# Fitting a minibinder to the helices of a fungal (d)CMP kinase

The site on (d)CMP kinase from Gigaspora rosea mixes two kinds of chemistry. Its helices display isoleucine, leucine and phenylalanine, interspersed with glutamate and lysine. A binder has to cover the oily side chains without stranding the charged ones away from water.

The target sequence: MINIAIDGPTASGKTTVGKLIAENFNYQFIDTENILNEINTIIKNLSEEDYFYSEQQAAKLSKNVELCEKINSFLCEITKEKGFVVVGRDVTFNILPDAEIKIFLSADIDIRALRRARQLKLNNITNDIWLDILNQDSKSFALIEEAKKVSKIIDTTNLTLANIVDMVLTQLTN

The starting binder, a 71-residue miniprotein with three helices: SEFAKILRKYSKDRDAIDELMEAMFELYLEENGLDLEDEDYDEELLEELREEFEEEFEDWIDNPNGDEDDQ

Modelled complex:
């Protein structure tokens, strides 16, 4: 058994590709962005007591970094058993630096915006989608550059889901 | 919850789960404006918040398929 790490920007197809690869090998699938969303939901649900106040964004950002480090340490520990497909933005170098297979999925920004609009069941790319993708790309620039340095890059701009999966599976058999 | 299932399946001891719970509790306090360095904080209130948080965390771990009424 091996570990497979897949990084990529918003709407690169990494979650769907990662799930299909995990199903093909009967491996465990982990989406690191989904983990953060689950945790944030729990914290927000508990935070509705009247005696709390809104506080500084800087303090919130600081605690998010510490939480991410604890999540990454946990994932690094459990994946020592192998048999995981983990997707995210810094998995190939922060979580699974020793993964046997490291892939970075890329796509042109206009294609990622179209994919995002389709995910949201919209007829066109709204300004909110453009702003979200541009903001995410700007915040993730350093992570993207690090992931590309250690990964096989697959440009998905003109590829179908089936093509991308076939290319990843071919990488595993070489 | 997919992460709760992962925690239950792959955590062989409580150390990693407890470290995660502590990090989540610290973020919970920050989201709600509590500063542990403030000597005016109510220790009994803080302990009640910890117990409530830990109970919710353990319920989340033990019931990963719990009802979701958020659509």
């Amino acid at each position: 058994m091996i570990n497979i790490a897949i990084d990529g920007p918003t709407a690169s197809g990494k979650t769907t590709v990662g799930k299909l690869i995990a199903e093909n090998f009967n491996y465990q699938f982990i989406d690191t962005e989904n983990i953060l969303n689950e945790i944030n939901t729990i914290i927000k649900n508990l935070s509705e007591e009247d005696y709390f106040y809104s506080e500084q964004q800087a303090a919130k950002l600081s605690k998010n970094v510490e939480l991410c480090e604890k999540i990454n340490s946990f994932l690094c520990e459990i994946t020592k058993e192998k048999g995981f497909v983990v997707v995210g933005r810094d998995v190939t170098f922060n979580i699974l630096p020793d993964a046997e297979i490291k892939i970075f999925l890329s796509a042109d920004i206009d294609i990622r915006a179209l994919r995002r609009a389709r995910q949201l069941k919209l007829n066109n790319i709204t300004n909110d989608i453009w702003l979200d993708i541009l903001n995410q790309d700007s915040k993730s620039f350093a992570l993207i550059e690090e992931a590309k340095k250690v990964s096989k890059i697959i440009d998905t701009t003109n590829l179908t889901l089936a093509n991308i999966v076939d290319m990843v599976l071919t990488q595993l058999t070489n | 919850s997919e992460f709760a299932k992962i925690l239950r399946k792959y955590s062989k001891d409580r150390d990693a789960i407890d470290e995660l719970m502590e990090a989540m509790f610290e973020l919970y306090l920050e989201e709600n404006g509590l500063d542990l360095e403030d000597e005016d904080y109510d220790e009994e209130l803080l302990e009640e918040l910890r117990e409530e948080f830990e109970e919710e965390f353990e319920d989340w771990i033990d019931n990963p398929n719990g009802d979701e009424d958020d659509q």

All structures here are modeled, and their effects on binding are estimates that no experiment has tested. Each design changes the best one so far, called the working design. Changes always refer to binder residues.

## F3Y+E30K+G33H+L49Y

F3, in helix 1, rests on target I35, I39 and F74. E30 touches target A59 and K63, L49 touches target Y51, and G33 has no steady partner. With these changes, predicted binding deteriorates.

The binder shifts, Y3 loses target I39 and the backbone hydrogen bond to target E38, and the other new residues make no lasting contact. Tyrosine's hydroxyl may suit the oily patch poorly, though any of the changes could contribute.

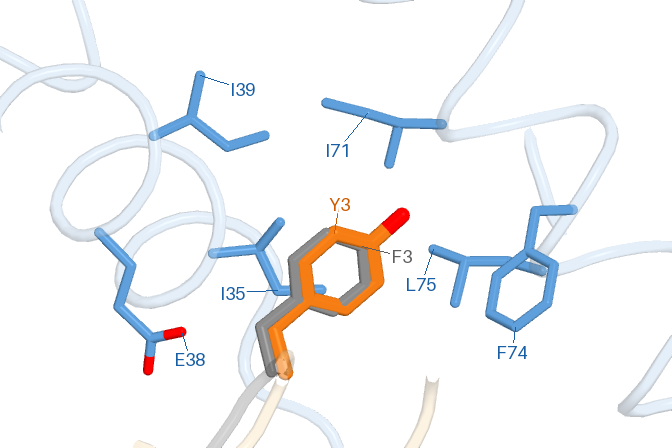
F3Y, with the old side chain in gray, the new one in orange, and target residues including I35, I39 and F74 in blue. Here and below, any dashes link polar atoms that lie close in one sampled model; the discussion ignores those that don't recur across predictions.

## E19G+F53I

E19, in helix 2, grazes target K70, while F53, in helix 3, lies against target L46. This variant is predicted to bind more weakly than the working design.

I53 hardly reaches target L46, and binder E26 loses its salt bridge to target K63. A shorter side chain and a helix-loosening glycine are both plausible costs.

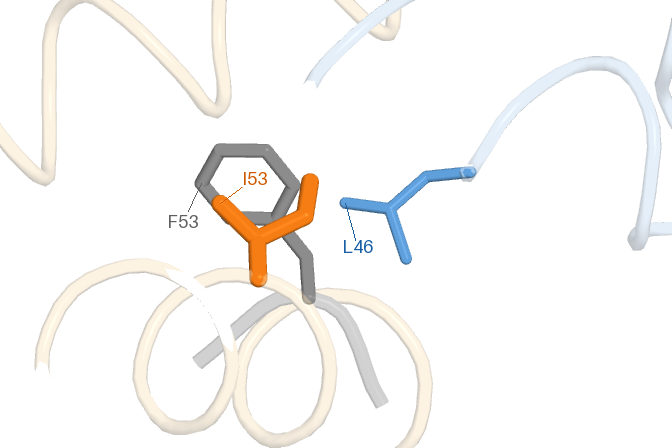
F53I beside target L46.

## I6L+Y28L

I6, in helix 1, contacts target I30 and F74, and Y28, in helix 2, covers target I43 and L46. Together, the two leucines improve the computed affinity, making this the working design.

L28 keeps both partners, L6 keeps only target I30, and binder Y10 picks up target F74. Leucine favors helices more than either old residue, which may help, but the contacts offer no clear explanation.

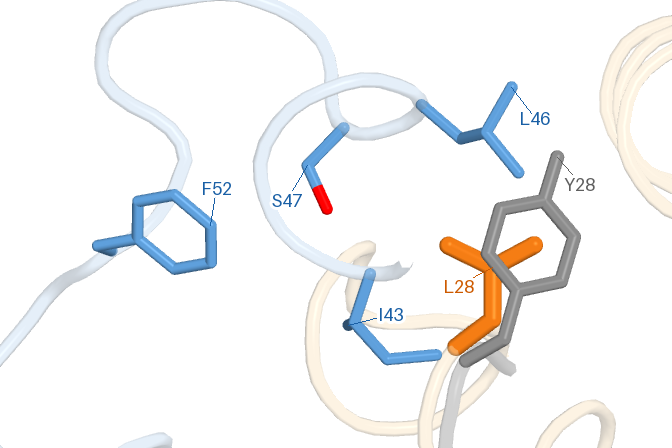
Y28L among target I43, L46, S47 and F52.

## A23R+L27T

In helix 2, A23 sits against target L67, and L27 brushes target I43, K63, N64 and L67. The model suggests poorer binding for this pair.

R23 does form a salt bridge with target E66 and lies along target L67 and K70, while T27 contacts only target I43. Threonine's polarity and weaker helix preference may outweigh that bridge, which is itself worth little if exposed to water.

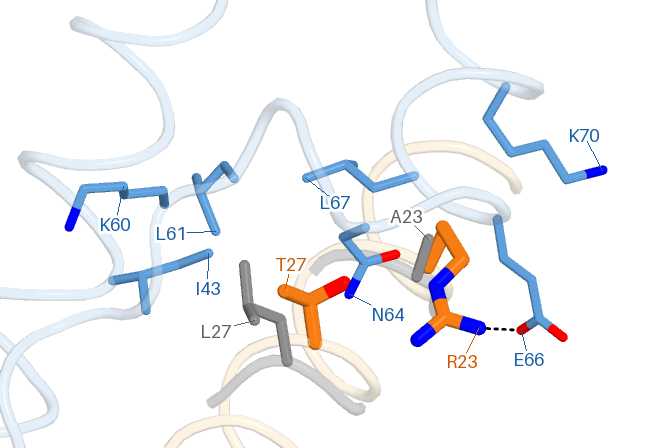
A23R+L27T near target I43, E66, L67 and K70.

## E2R+L28Y+E37D

E2 hydrogen-bonds to target E38 through backbone, L28 contacts target I43 and L46, and E37 sits in a loop without a partner. Relative to the working design, predicted binding falls.

R2 keeps the backbone bond, D37 stays unengaged, and Y28 retains target L46 but loses I43. That lost packing may matter, although tyrosine is not tested alone.

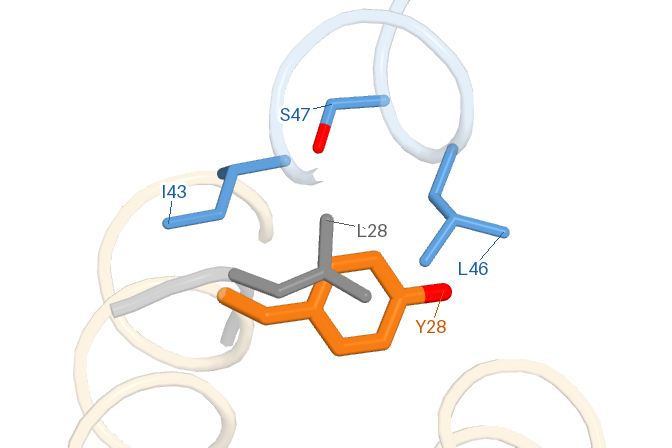
L28Y beside target I43, L46 and S47.

## E2Q+S11I+A23I+N65D

E2 has its backbone bond to target E38, the loop residue S11 skims target F74, A23 touches target L67, and N65 has no steady contact. This variant is expected to bind more strongly and becomes the working design.

I11 spreads over target F74, E77 and I78, and I23 over target E66, L67 and K70. Q2 adds a hydrogen bond to the backbone of target F29, while D65 stays free. Larger hydrophobic side chains probably bury more surface, including the carbon stems of charged residues, but the changes share the credit.

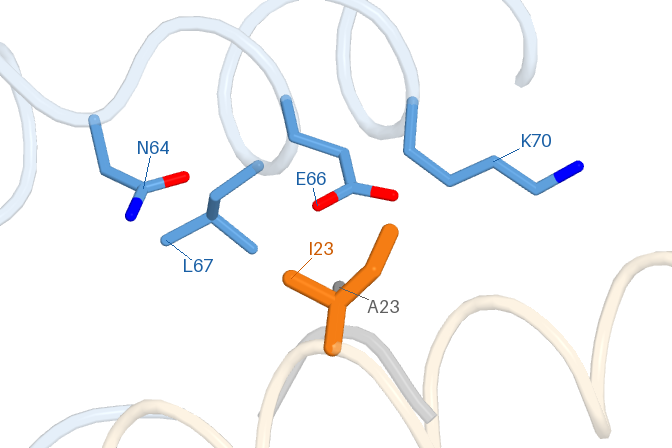
A23I against target E66, L67 and K70.

## L7F+L27V+L28F+E56I

L7, in helix 1, leans on target F74. L27 contacts target I43, N64 and L67, L28 contacts target I43 and L46, and E56 only grazes target I42 and L46. These changes lower the modeled affinity, so the working design stands.

F7 keeps target F74, but binder I11 and I17 lose it. V27 holds its partners, F28 trades target I43 for S47, and I56 reaches target N45 and L46. The ring at 7 may crowd its neighbors.

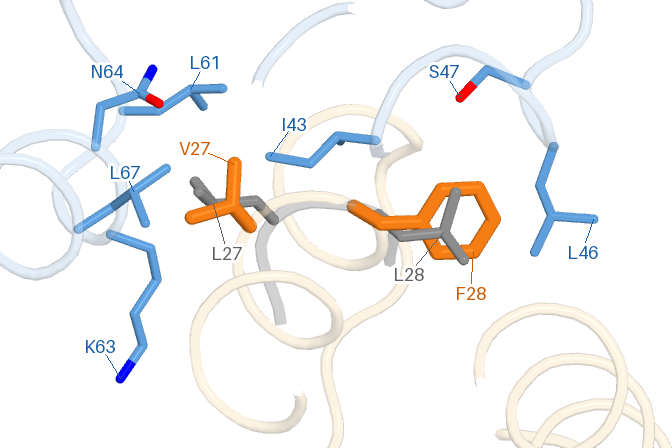
L27V+L28F near target I43, L46, S47 and L67.

## S1E+Q2T+E31D+E56M

S1 and E56 touch the target only lightly, and Q2 hydrogen-bonds to target F29 and E38. E31, late in helix 2, contacts target I43 and forms a salt bridge with target K60. The calculation suggests essentially unchanged binding, and nothing is carried forward.

T2 loses both hydrogen bonds, E1 brushes target Q28, and D31 leaves its partners for target Q56. M56 settles onto target I42 and L46, so new packing may offset the polar losses.

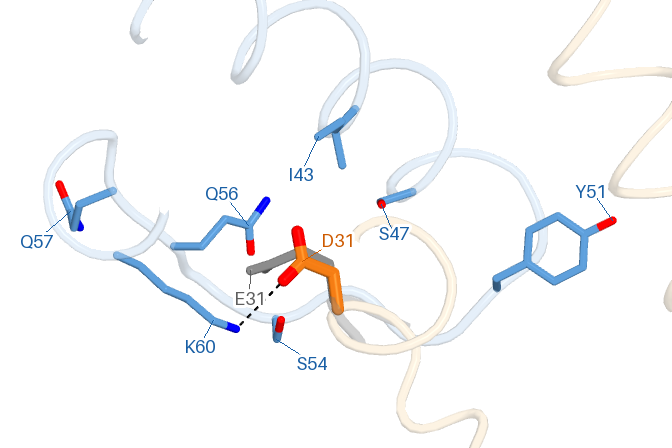
E31D near target I43, Q56 and K60.

## L7E+I17F

L7 and I17 both press on target F74, from helices 1 and 2 respectively. With this pair, predicted binding deteriorates sharply.

F17 still reaches target F74, but E7 has no steady partner. The binder shifts, and Q2 and F3 lose their backbone bonds to target E38. A charge beside this hydrophobic cluster is a likely cause, since carboxylates are costly to remove from water.

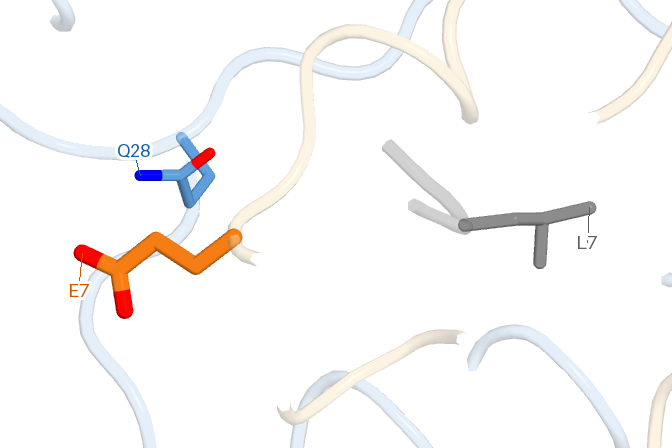
L7E near target Q28, with the old binder laid onto the new pose.

## S1A+E31Q+E52D+W60L

S1 and E52 make only glancing contacts, E31 pairs with target K60, and W60, in helix 3, rests on target I42. This variant is predicted to bind far more weakly.

A1 gains a backbone bond to target E38 and D52 a hydrogen bond to target Y51. However, Q31 gives up the salt bridge for contact with target L61, and L60 scarcely reaches target I42. Losing tryptophan's broad surface may be costly, though that change is not isolated.

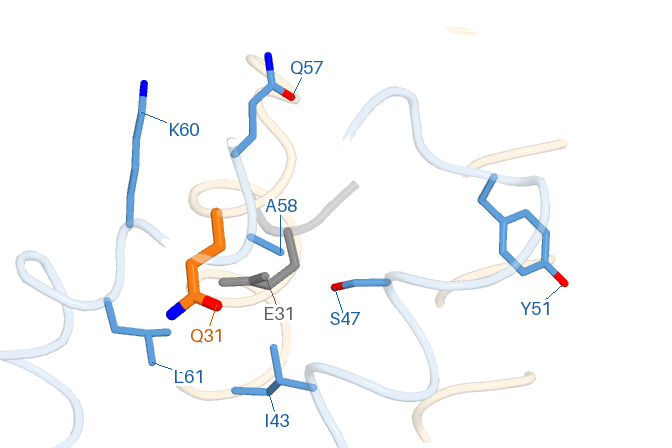
E31Q near target I43, K60 and L61.

## F3M+I17K+L28Q

F3 contacts target I35, I39 and F74, I17 also touches target F74, and L28 covers target I43 and L46. These changes severely reduce the expected affinity.

The binder shifts, although M3 retains phenylalanine's partners. K17 loses target F74, and Q28 stays on target I43, hydrogen-bonding to its backbone, but releases target L46. Making two hydrophobic contact residues polar is the likelier problem.

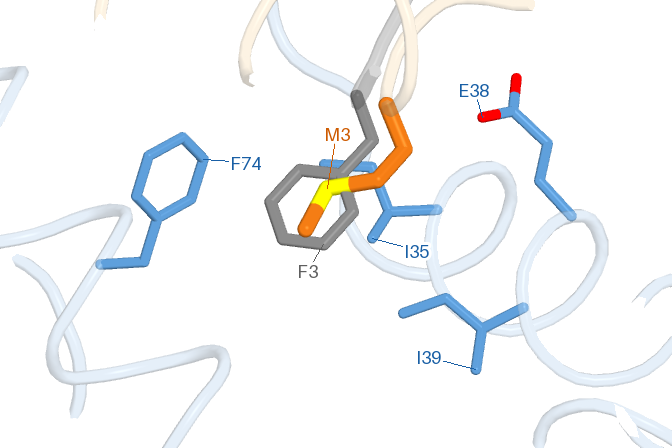
F3M among target I35, E38, I39 and F74.

## Q2R+L7E+N32S

Q2 bonds to target F29 and E38, L7 contacts target F74, and N32, in helix 2, skims target L46 and S47. The model points to much poorer binding.

In a shifted pose, R2 pairs with target E23 and S32 meets target F52. E7 again has no partner, and binder F3 loses target I35 and F74. Both designs with L7E move and fare badly, strengthening the suspicion against that charge.

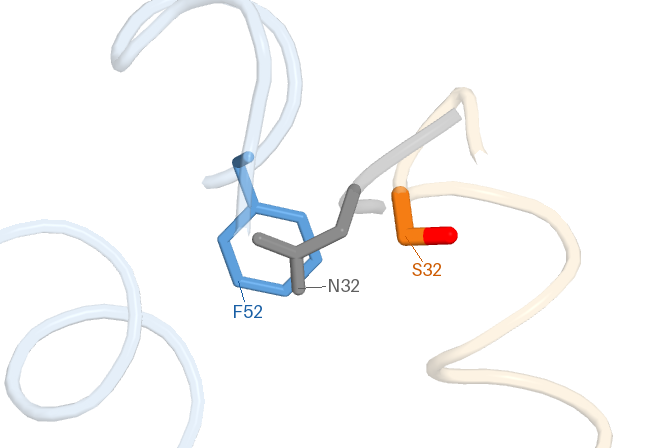
N32S beside target F52, with the old binder laid onto the new pose.

## L7Y+E31N

L7 sits on target F74, and E31 contacts target I43 and K60. Predicted binding declines relative to the working design.

Y7 keeps target F74, and N31 swaps the salt bridge for hydrogen bonds to target S47 and K60. Binder Y10 loses target Q28 and F84. As with L7F, a ring at 7 may disturb neighboring side chains.

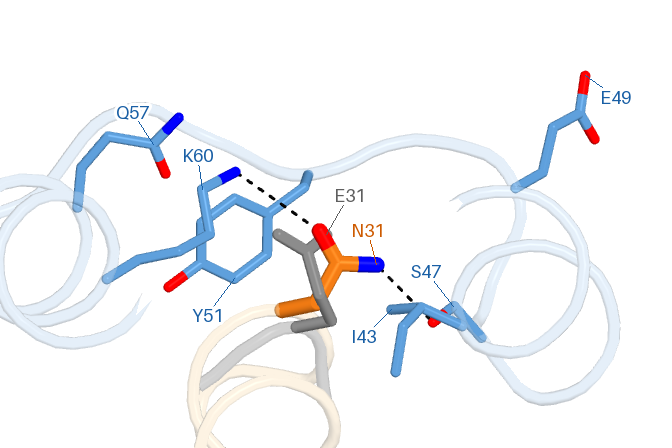
E31N near target I43, S47 and K60.

## L7Q+E19D+E31D

L7 touches target F74, while E19 and E31 form salt bridges with target K70 and K60, respectively. This variant is computed to bind about as strongly as the working design, which stays in place.

Both aspartates preserve the bridges, and D31 adds a hydrogen bond to target Q57. Q7 loses target F74, so that contact appears dispensable here. Glutamate's trouble at 7 is therefore more plausibly its charge.

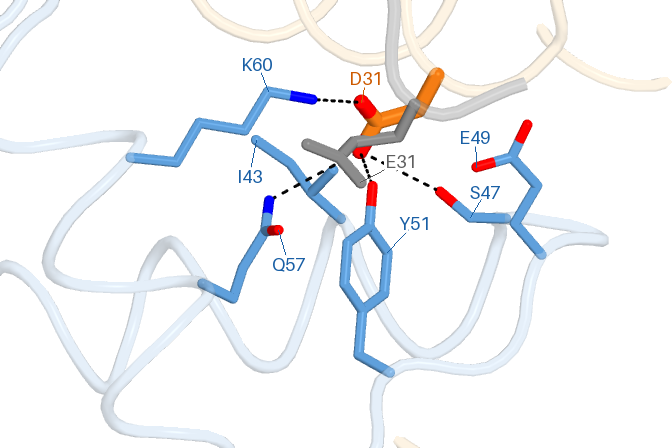
E31D near target Q57 and K60.

## L28Y+E56L+D67G

L28 contacts target I43 and L46, E56 grazes target I42 and L46, and D67, in the tail, has no steady partner. These changes improve the predicted affinity and are kept.

Y28 holds target I43, unlike in the earlier L28Y design. L56 meets target N45, G67 stays free, and binder M24 and E31 gain target I43 and K44, respectively. Removing two acids near a target rich in glutamate may help, but no single change can claim the gain.

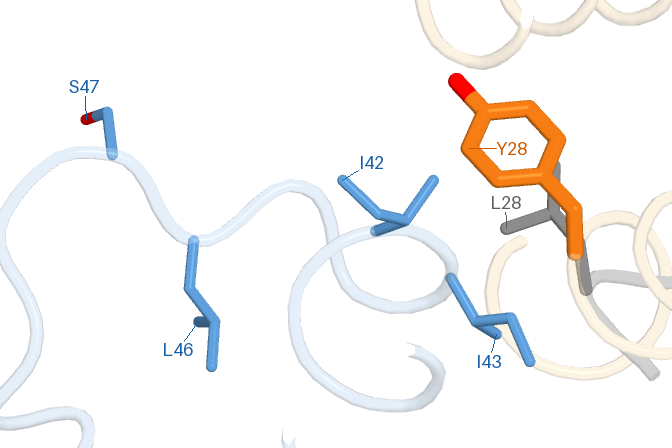
L28Y beside target I42, I43, L46 and S47.

## The resulting binder

That last design is the best overall, with far better predicted binding than the start and a confidently modeled interface. It carries E2Q+I6L+S11I+A23I+E56L+N65D+D67G, with position 28 back at tyrosine.

Its sequence: SQFAKLLRKYIKDRDAIDELMEIMFELYLEENGLDLEDEDYDEELLEELREEFEELFEDWIDNPDGGEDDQ

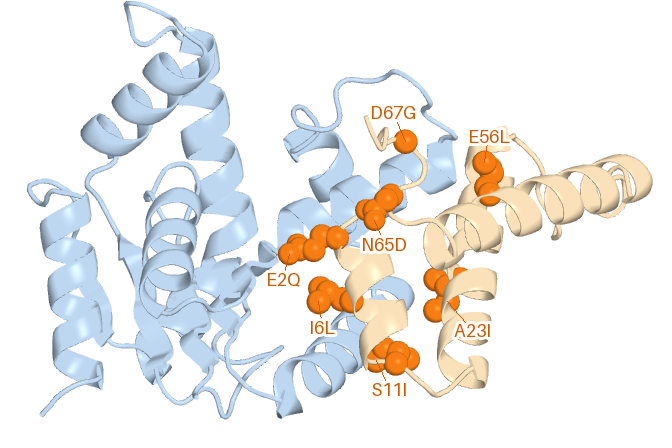
The final complex, with the target in pale blue, the binder in pale orange, and side chains that differ from the start as orange spheres.

## What this target wants

The predictions favor hydrophobic coverage of two adjoining patches. Binder F3, L6, L7, Y10, I11, I17 and L20 cluster around target F74 and I78, while binder M24, L27, Y28, F53 and W60 cover target I39, I42 and I43. The favored designs have aromatics at 3, 53 and 60, isoleucine at 11, 17 and 23, and leucine or tyrosine at 28.

Polar contacts complete the interface. Binder residues 2 to 4 make backbone hydrogen bonds with target E38, and acids at 19 and 31 meet target lysines, with aspartate apparently tolerated at both.

The predictions argue most consistently against a negative charge or an aromatic ring at 7. With less certainty, since changes come in groups, they disfavor polar residues at 17, 27 and 28 and smaller side chains at 53 and 60. An extra salt bridge or hydrogen bond is no guarantee of better predicted binding, particularly when hydrophobic packing is lost alongside it.